Client: The target is a DUF3052 domain-containing protein from Saganbacteria, possibly just one domain of it.

Target sequence: MEITGKETIWPVNPTRNFIKNLIANVPKTCKIIFDYNEEPVEIIIYWFRSKKEEDLYELFKNLKDKCTKALWFVISKTPGSLSAEILKDIAAQNKMAHNKTSDFTKDEYGIRFVYRAVEER

Starting nanobody: EVQLVESGGGLVQPGGSLRLSCTASGMISDVLATGWYRQAPGNQRELAATIIDESYTNYADSVKGRFTISRDKNTVYLQMNSLKPEDTAVYYCHLSIVTPDDLNIRYWGQGTQVTVSS

Where is the site?

Consultant: It spans a target helix bearing R16, I19, K20 and I23, a strand around I32, and loop residues including N13, P14, K28, F34, D35 and R49. Numbering runs sequentially along each chain, with no antibody scheme. Every structure and outcome here comes from computation, and no affinity is measured.

Client: The first step edits the binder with V31N/Y56W. Is predicted binding up, down or flat?

Consultant: Down. In CDR1, the binder's V31 makes a backbone hydrogen bond to target R16, which N31 only grazes. In CDR2, tryptophan keeps Y56's contacts with target I23, K28 and I32, but loses V26 and the hydrogen bonds to the P27 and C30 backbone. Either edit could be responsible.

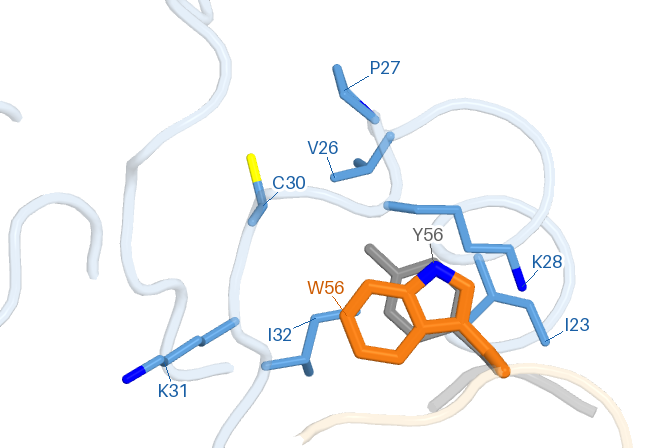
Y56W near target I23, K28 and I32, with the old side chain gray, the new one orange and target residues blue. Each close-up shows one of several predicted models, with close polar atoms joined by dashes; some don't hold up in repeat predictions, and the text doesn't count them.

Client: Rate N58Q/V98W as positive, negative or null for predicted affinity.

Consultant: Positive, most likely, and this becomes the running best. In CDR3, V98 hardly reaches target P14, whereas W98 hydrogen bonds to its backbone and lies against R16 and I19. In CDR2, Q58 keeps the hydrogen bond to the target's I32 backbone, drops the one to C30, and leans on I32 instead of K31. Binder D102 also picks up target R16 and R49. The large ring plausibly fills unused space, but the edits share the credit.

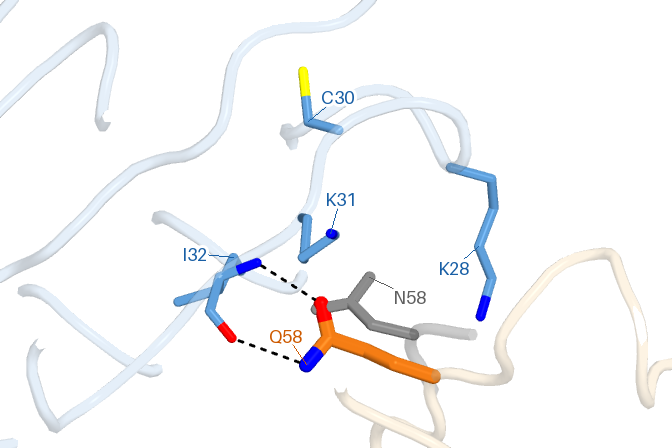
N58Q beside target K28, C30, K31 and I32.

Client: Would Y56N/D102G be preferred over the running best?

Consultant: No, the running best is predicted to bind better. N56 reaches target I23 but no longer K28. In CDR3, G102 keeps a backbone hydrogen bond to target R49 but cannot form the salt bridge with R16. Both edits remove side-chain surface, and their effects aren't separated here.

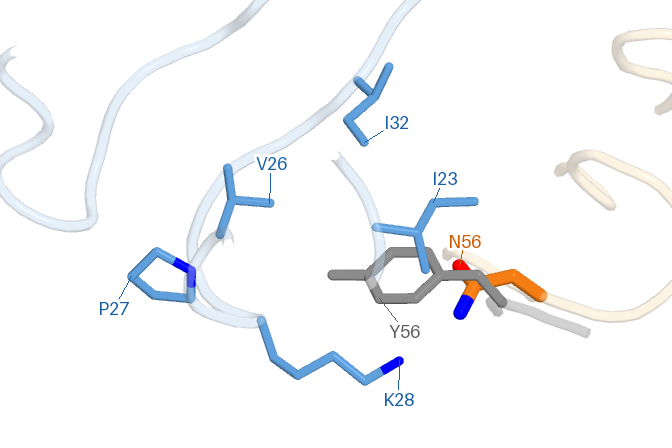
Y56N with target I23, V26, K28 and I32.

Client: Is Y56K alone likely to gain or lose affinity?

Consultant: Likely to lose it, by the prediction. Lysine still touches target I23 but leaves K28. I infer that a flexible, positive chain is a poor substitute for a ring between a hydrophobic residue and another lysine.

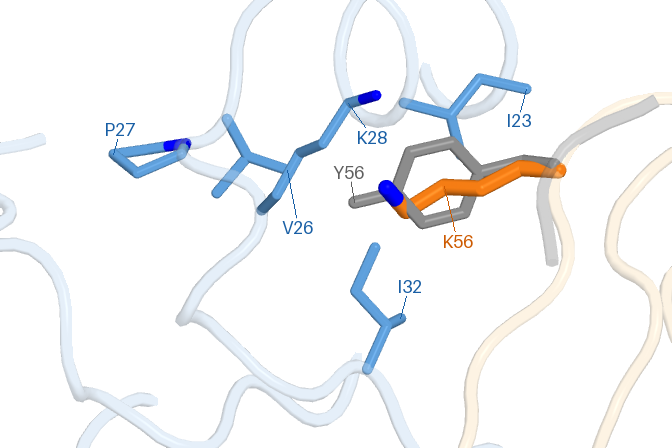
Y56K with target I23, V26, K28 and I32.

Client: Does D53S/Y56P bind more tightly than the running best?

Consultant: No, predicted binding is far weaker. In CDR2, D53 forms a salt bridge with target K20, while S53 merely brushes I19. P56 retains target I23 but not K28. Both side chains shrink, and proline may also strain the loop.

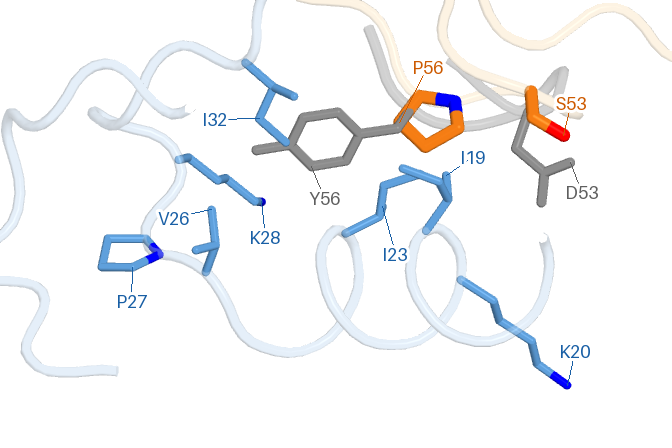
Y56P and D53S near target I19, K20, I23 and K28.

Client: Does I52R/Y56Q lose affinity?

Consultant: Yes, the predicted loss is large. The binder's I52, in CDR2, sits among target I23, I32 and F34, with Y56 nearby. The variant cannot be placed reliably, so its contacts are unknown. Burying a charge in that hydrophobic patch is a plausible cause, though the tyrosine is gone too.

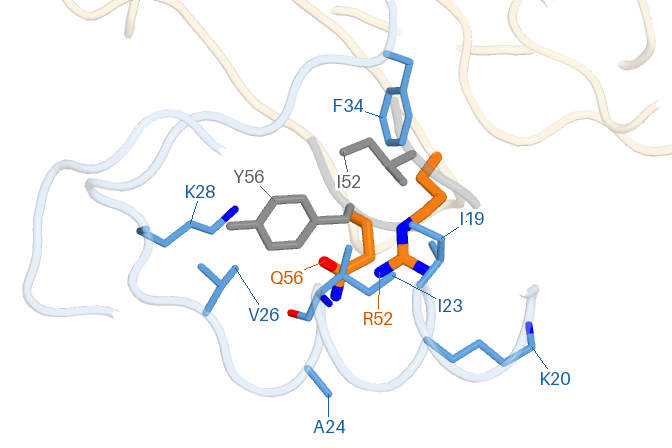
I52R and Y56Q laid onto the earlier design's pose, near target I23, K28 and F34.

Client: And predicted binding after S55G/D102N?

Consultant: Flat, so the running best stays. In CDR2, S55 only skims target I23, and glycine makes no lasting contact. N102 loses the salt bridge to target R16 but keeps the backbone hydrogen bond to R49. That bridge appears dispensable, although new contacts, such as binder L103 with target R49, may compensate.

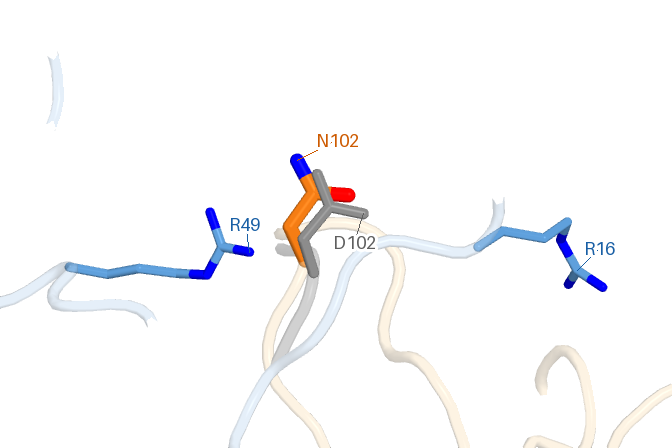
D102N with target R16 and R49.

Client: How does W98P/N104T rate for affinity?

Consultant: Most likely negative in the model. Proline gives up W98's hold on target P14, R16 and I19. Further along CDR3, T104 keeps a backbone hydrogen bond to target N13 but loses the asparagine's other contacts there. Binder L32 also leaves target I19 and F34. I suspect the missing tryptophan, but this pair cannot establish that.

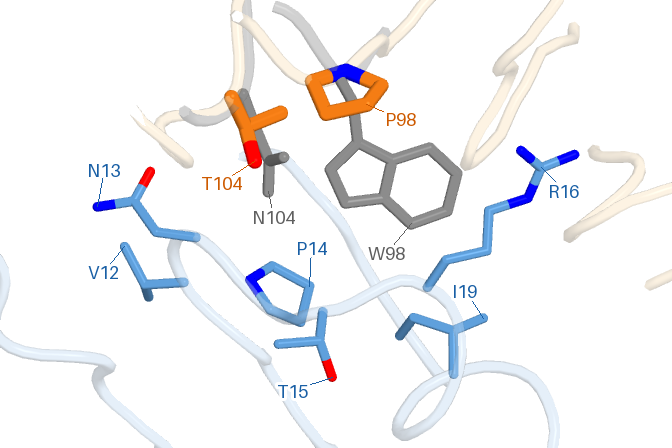
N104T and W98P near target N13, P14, R16 and I19.

Client: Would I52N/Y56D be preferred for engaging the target?

Consultant: No, the running best is predicted to bind far better. No dependable arrangement of the complex emerges. Small polar groups replace the two side chains covering target I23, and they probably pay to shed water without restoring the hydrophobic contact.

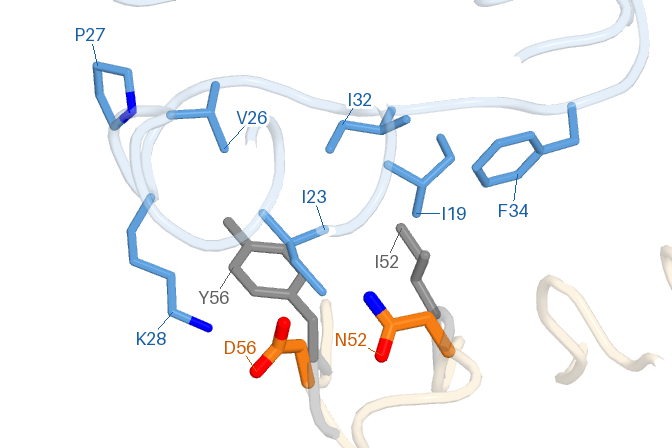
I52N and Y56D laid onto the earlier design's pose, near target I23, K28, I32 and F34.

Client: Should Y56T/H94M gain or lose affinity?

Consultant: It is predicted to lose a great deal. T56 keeps target I23 and loses K28. At the base of CDR3, H94 has only glancing contact with target F34 and D35, and methionine has none that persists. These modest contact changes don't explain so large a drop.

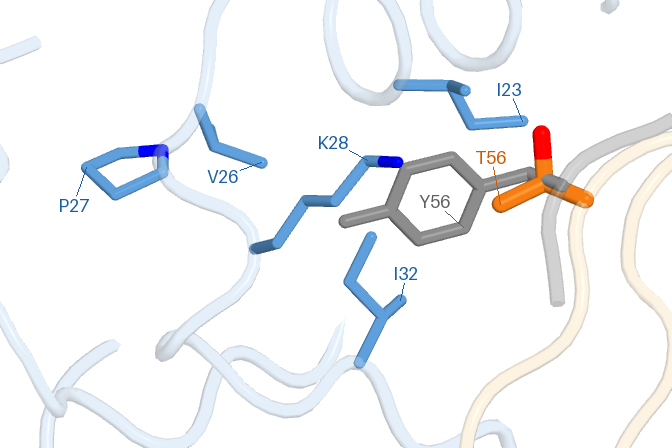
Y56T with target I23, V26, K28 and I32.

Client: Does D53L/N104T bind more tightly?

Consultant: Yes, it is predicted to, and it becomes the running best. L53 trades the salt bridge with target K20 for nonpolar contact with I19, K20 and I23. Lysine has a long hydrocarbon stem, so this helix face can suit leucine. T104 hydrogen bonds to target N13 through both backbone and side chain. Neither edit is isolated, so both may contribute.

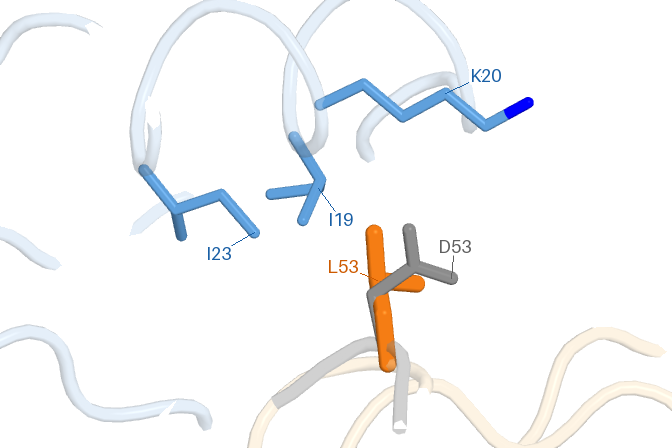
D53L against target I19, K20 and I23.

Client: Does Y56K/L103Y lose affinity?

Consultant: Yes, a loss is predicted. K56 touches target I23, as the tyrosine does. In CDR3, Y103 keeps leucine's contact with target R49 and adds a hydrogen bond to its backbone, while framework L47 loses target K31. Since Y56K is unfavorable alone, it is the likelier cause, and the value of Y103 remains unclear.

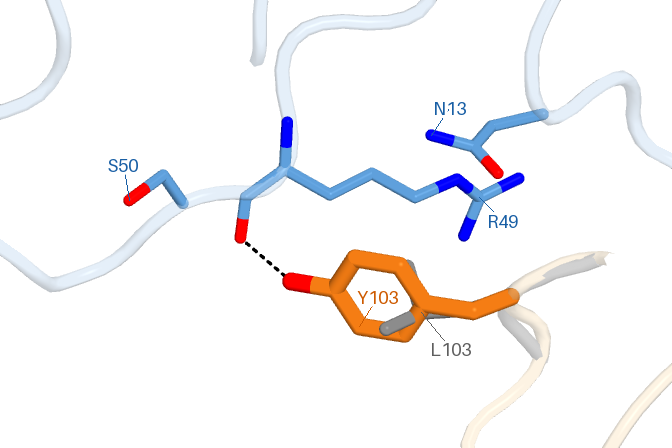
L103Y near target N13, R49 and S50.

Client: Is predicted binding up, down or flat after L32E/L53P?

Consultant: Sharply down, with no trustworthy binding geometry. The binder's L32, in CDR1, rests against target P14, I19 and F34, and L53 covers the helix. Glutamate would bring charge into a nonpolar spot, and proline could distort CDR2. Either might be enough.

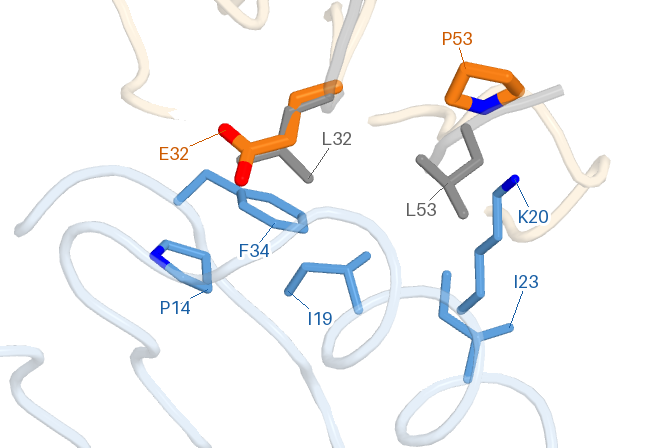
L32E and L53P near target P14, I19, K20, I23 and F34.

Client: What is the rating for L32W/T104Y?

Consultant: Strongly negative, going by the prediction. W32 meets the same target residues as leucine, namely P14, I19 and F34. Y104 lies against target N13 but loses the hydrogen bonds to it. Several other binder residues now reach target F34, so the added bulk may shift the fit. Gaining contacts need not improve an interface.

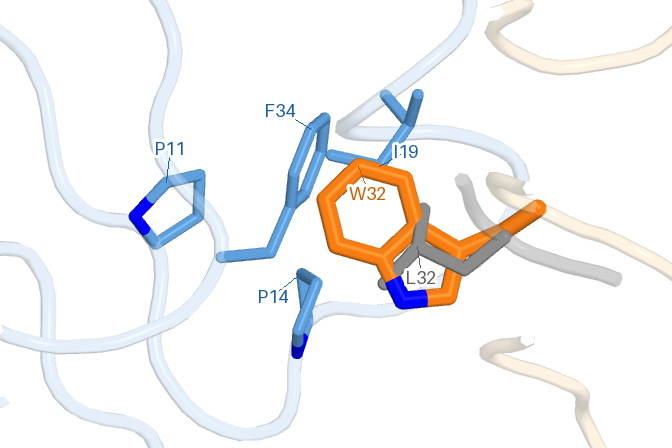
L32W with target P11, P14, I19 and F34.

Client: Would R106N be preferred over the running best?

Consultant: Yes, it is predicted to bind better and is carried forward. At the end of CDR3, R106 forms a salt bridge with target D35. Asparagine gives that up, stays against D35 and hydrogen bonds to the backbone of target F34. Framework Y37 and R45 also gain contact with the target's N37. The shorter side chain may let this edge settle closer, and an exposed salt bridge is often worth little.

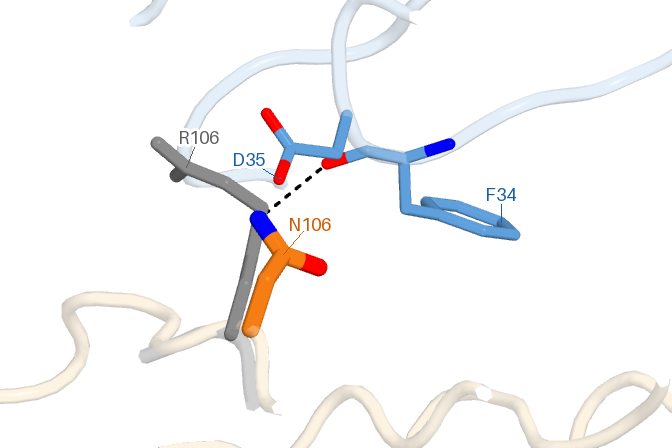
R106N beside target F34 and D35.

Client: Is L32M/I52M likely to gain or lose affinity?

Consultant: A large loss is expected. Binder M32 touches target P14 and F34, as leucine does, plus I19. M52 keeps target I23, I32 and F34. However, the framework lets go of target K31 and N37. The local contacts don't explain the drop, though flexible methionines may seat the binder less well than branched side chains.

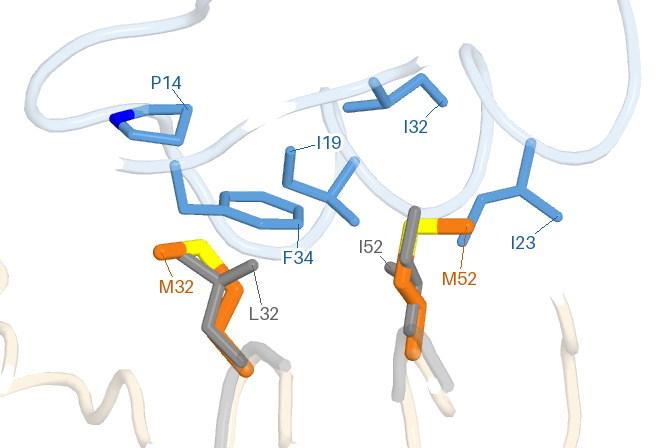
I52M and L32M around target P14, I19, I23, I32 and F34.

Client: Does D30T bind more tightly?

Consultant: No, predicted binding is essentially unchanged, and the edit isn't kept. In CDR1, the binder's D30 forms a salt bridge with target R16, which threonine scarcely reaches. Binder D102 loses its bridge to R16 as well, suggesting that pairing this charge matters little.

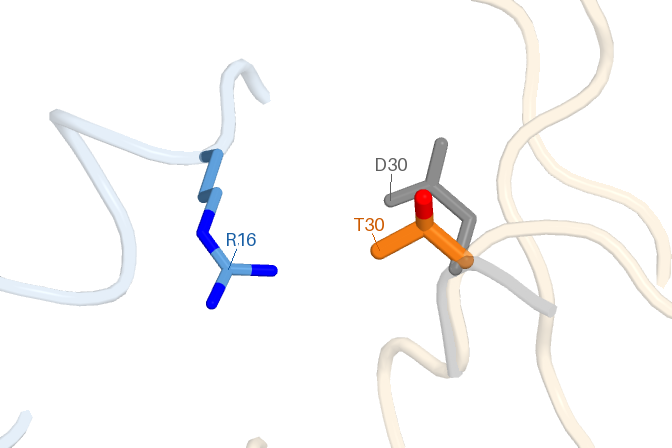
D30T beside target R16.

Client: Does Y56F lose affinity?

Consultant: No, predicted affinity is preserved, and the running best stands. Phenylalanine stays on target I23 and loses K28. So the hydroxyl and the K28 contact both look optional, and lysine's poorer showing here more likely reflects its charge or its lack of a ring.

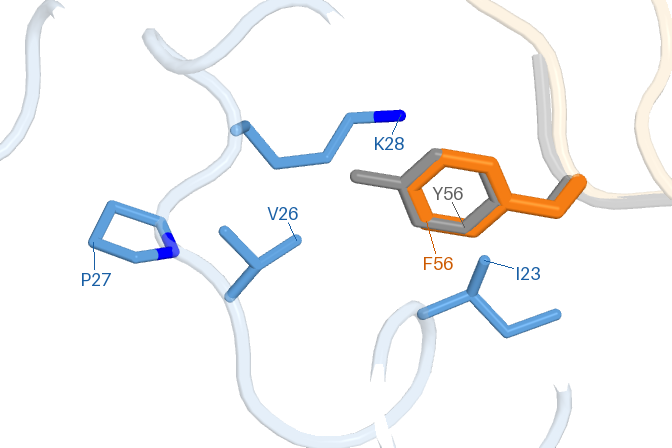
Y56F with target I23, V26, P27 and K28.

Client: And predicted binding after D30Y?

Consultant: Flat, so it isn't adopted. Tyrosine lies against target R16 in place of the salt bridge, and binder D102 again loses its own bridge. Position 30 seems to tolerate quite different chemistry.

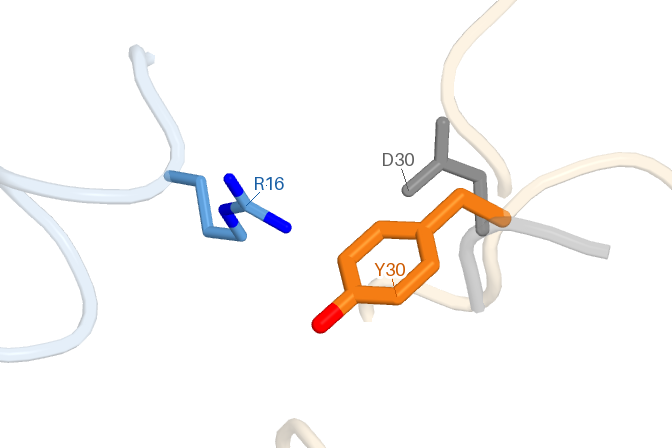
D30Y beside target R16.

Client: Which design comes out best overall?

Consultant: The one carrying D53L/N58Q/V98W/N104T/R106N. It is predicted to bind far better than the start, with a confidently modelled interface.

Final sequence: EVQLVESGGGLVQPGGSLRLSCTASGMISDVLATGWYRQAPGNQRELAATIILESYTQYADSVKGRFTISRDKNTVYLQMNSLKPEDTAVYYCHLSIWTPDDLTINYWGQGTQVTVSS

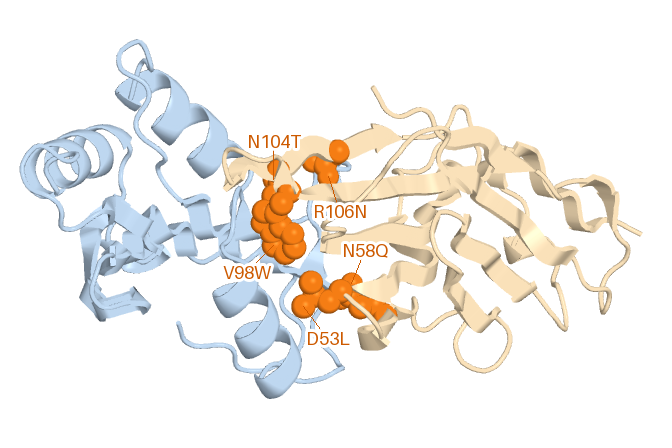
The whole final complex, with the target pale blue, the binder pale orange and side chains that differ from the start as orange spheres.

Client: What does this target want from a binder?

Consultant: The predictions favor a well-fitted hydrophobic cover over target P14, I19, I23, I32 and F34. On the binder, that means branched aliphatic side chains at 32, 52 and 53, tyrosine or phenylalanine at 56, and tryptophan at 98. Around that core they favor neutral hydrogen bonders: Q58 to the target's I32 backbone, T104 to N13, and N106 to the F34 backbone. Of the retained edits, only R106N is supported on its own.

Salt bridges seem less important, since those to target K20 and D35 disappear in improved designs and those to R16 go without predicted cost. The predictions argue against charged or small polar residues in the core, prolines at 53, 56 or 98, and tryptophan or methionine in place of its branched residues. Most of those warnings rest on paired edits, so they apply less firmly to any one substitution.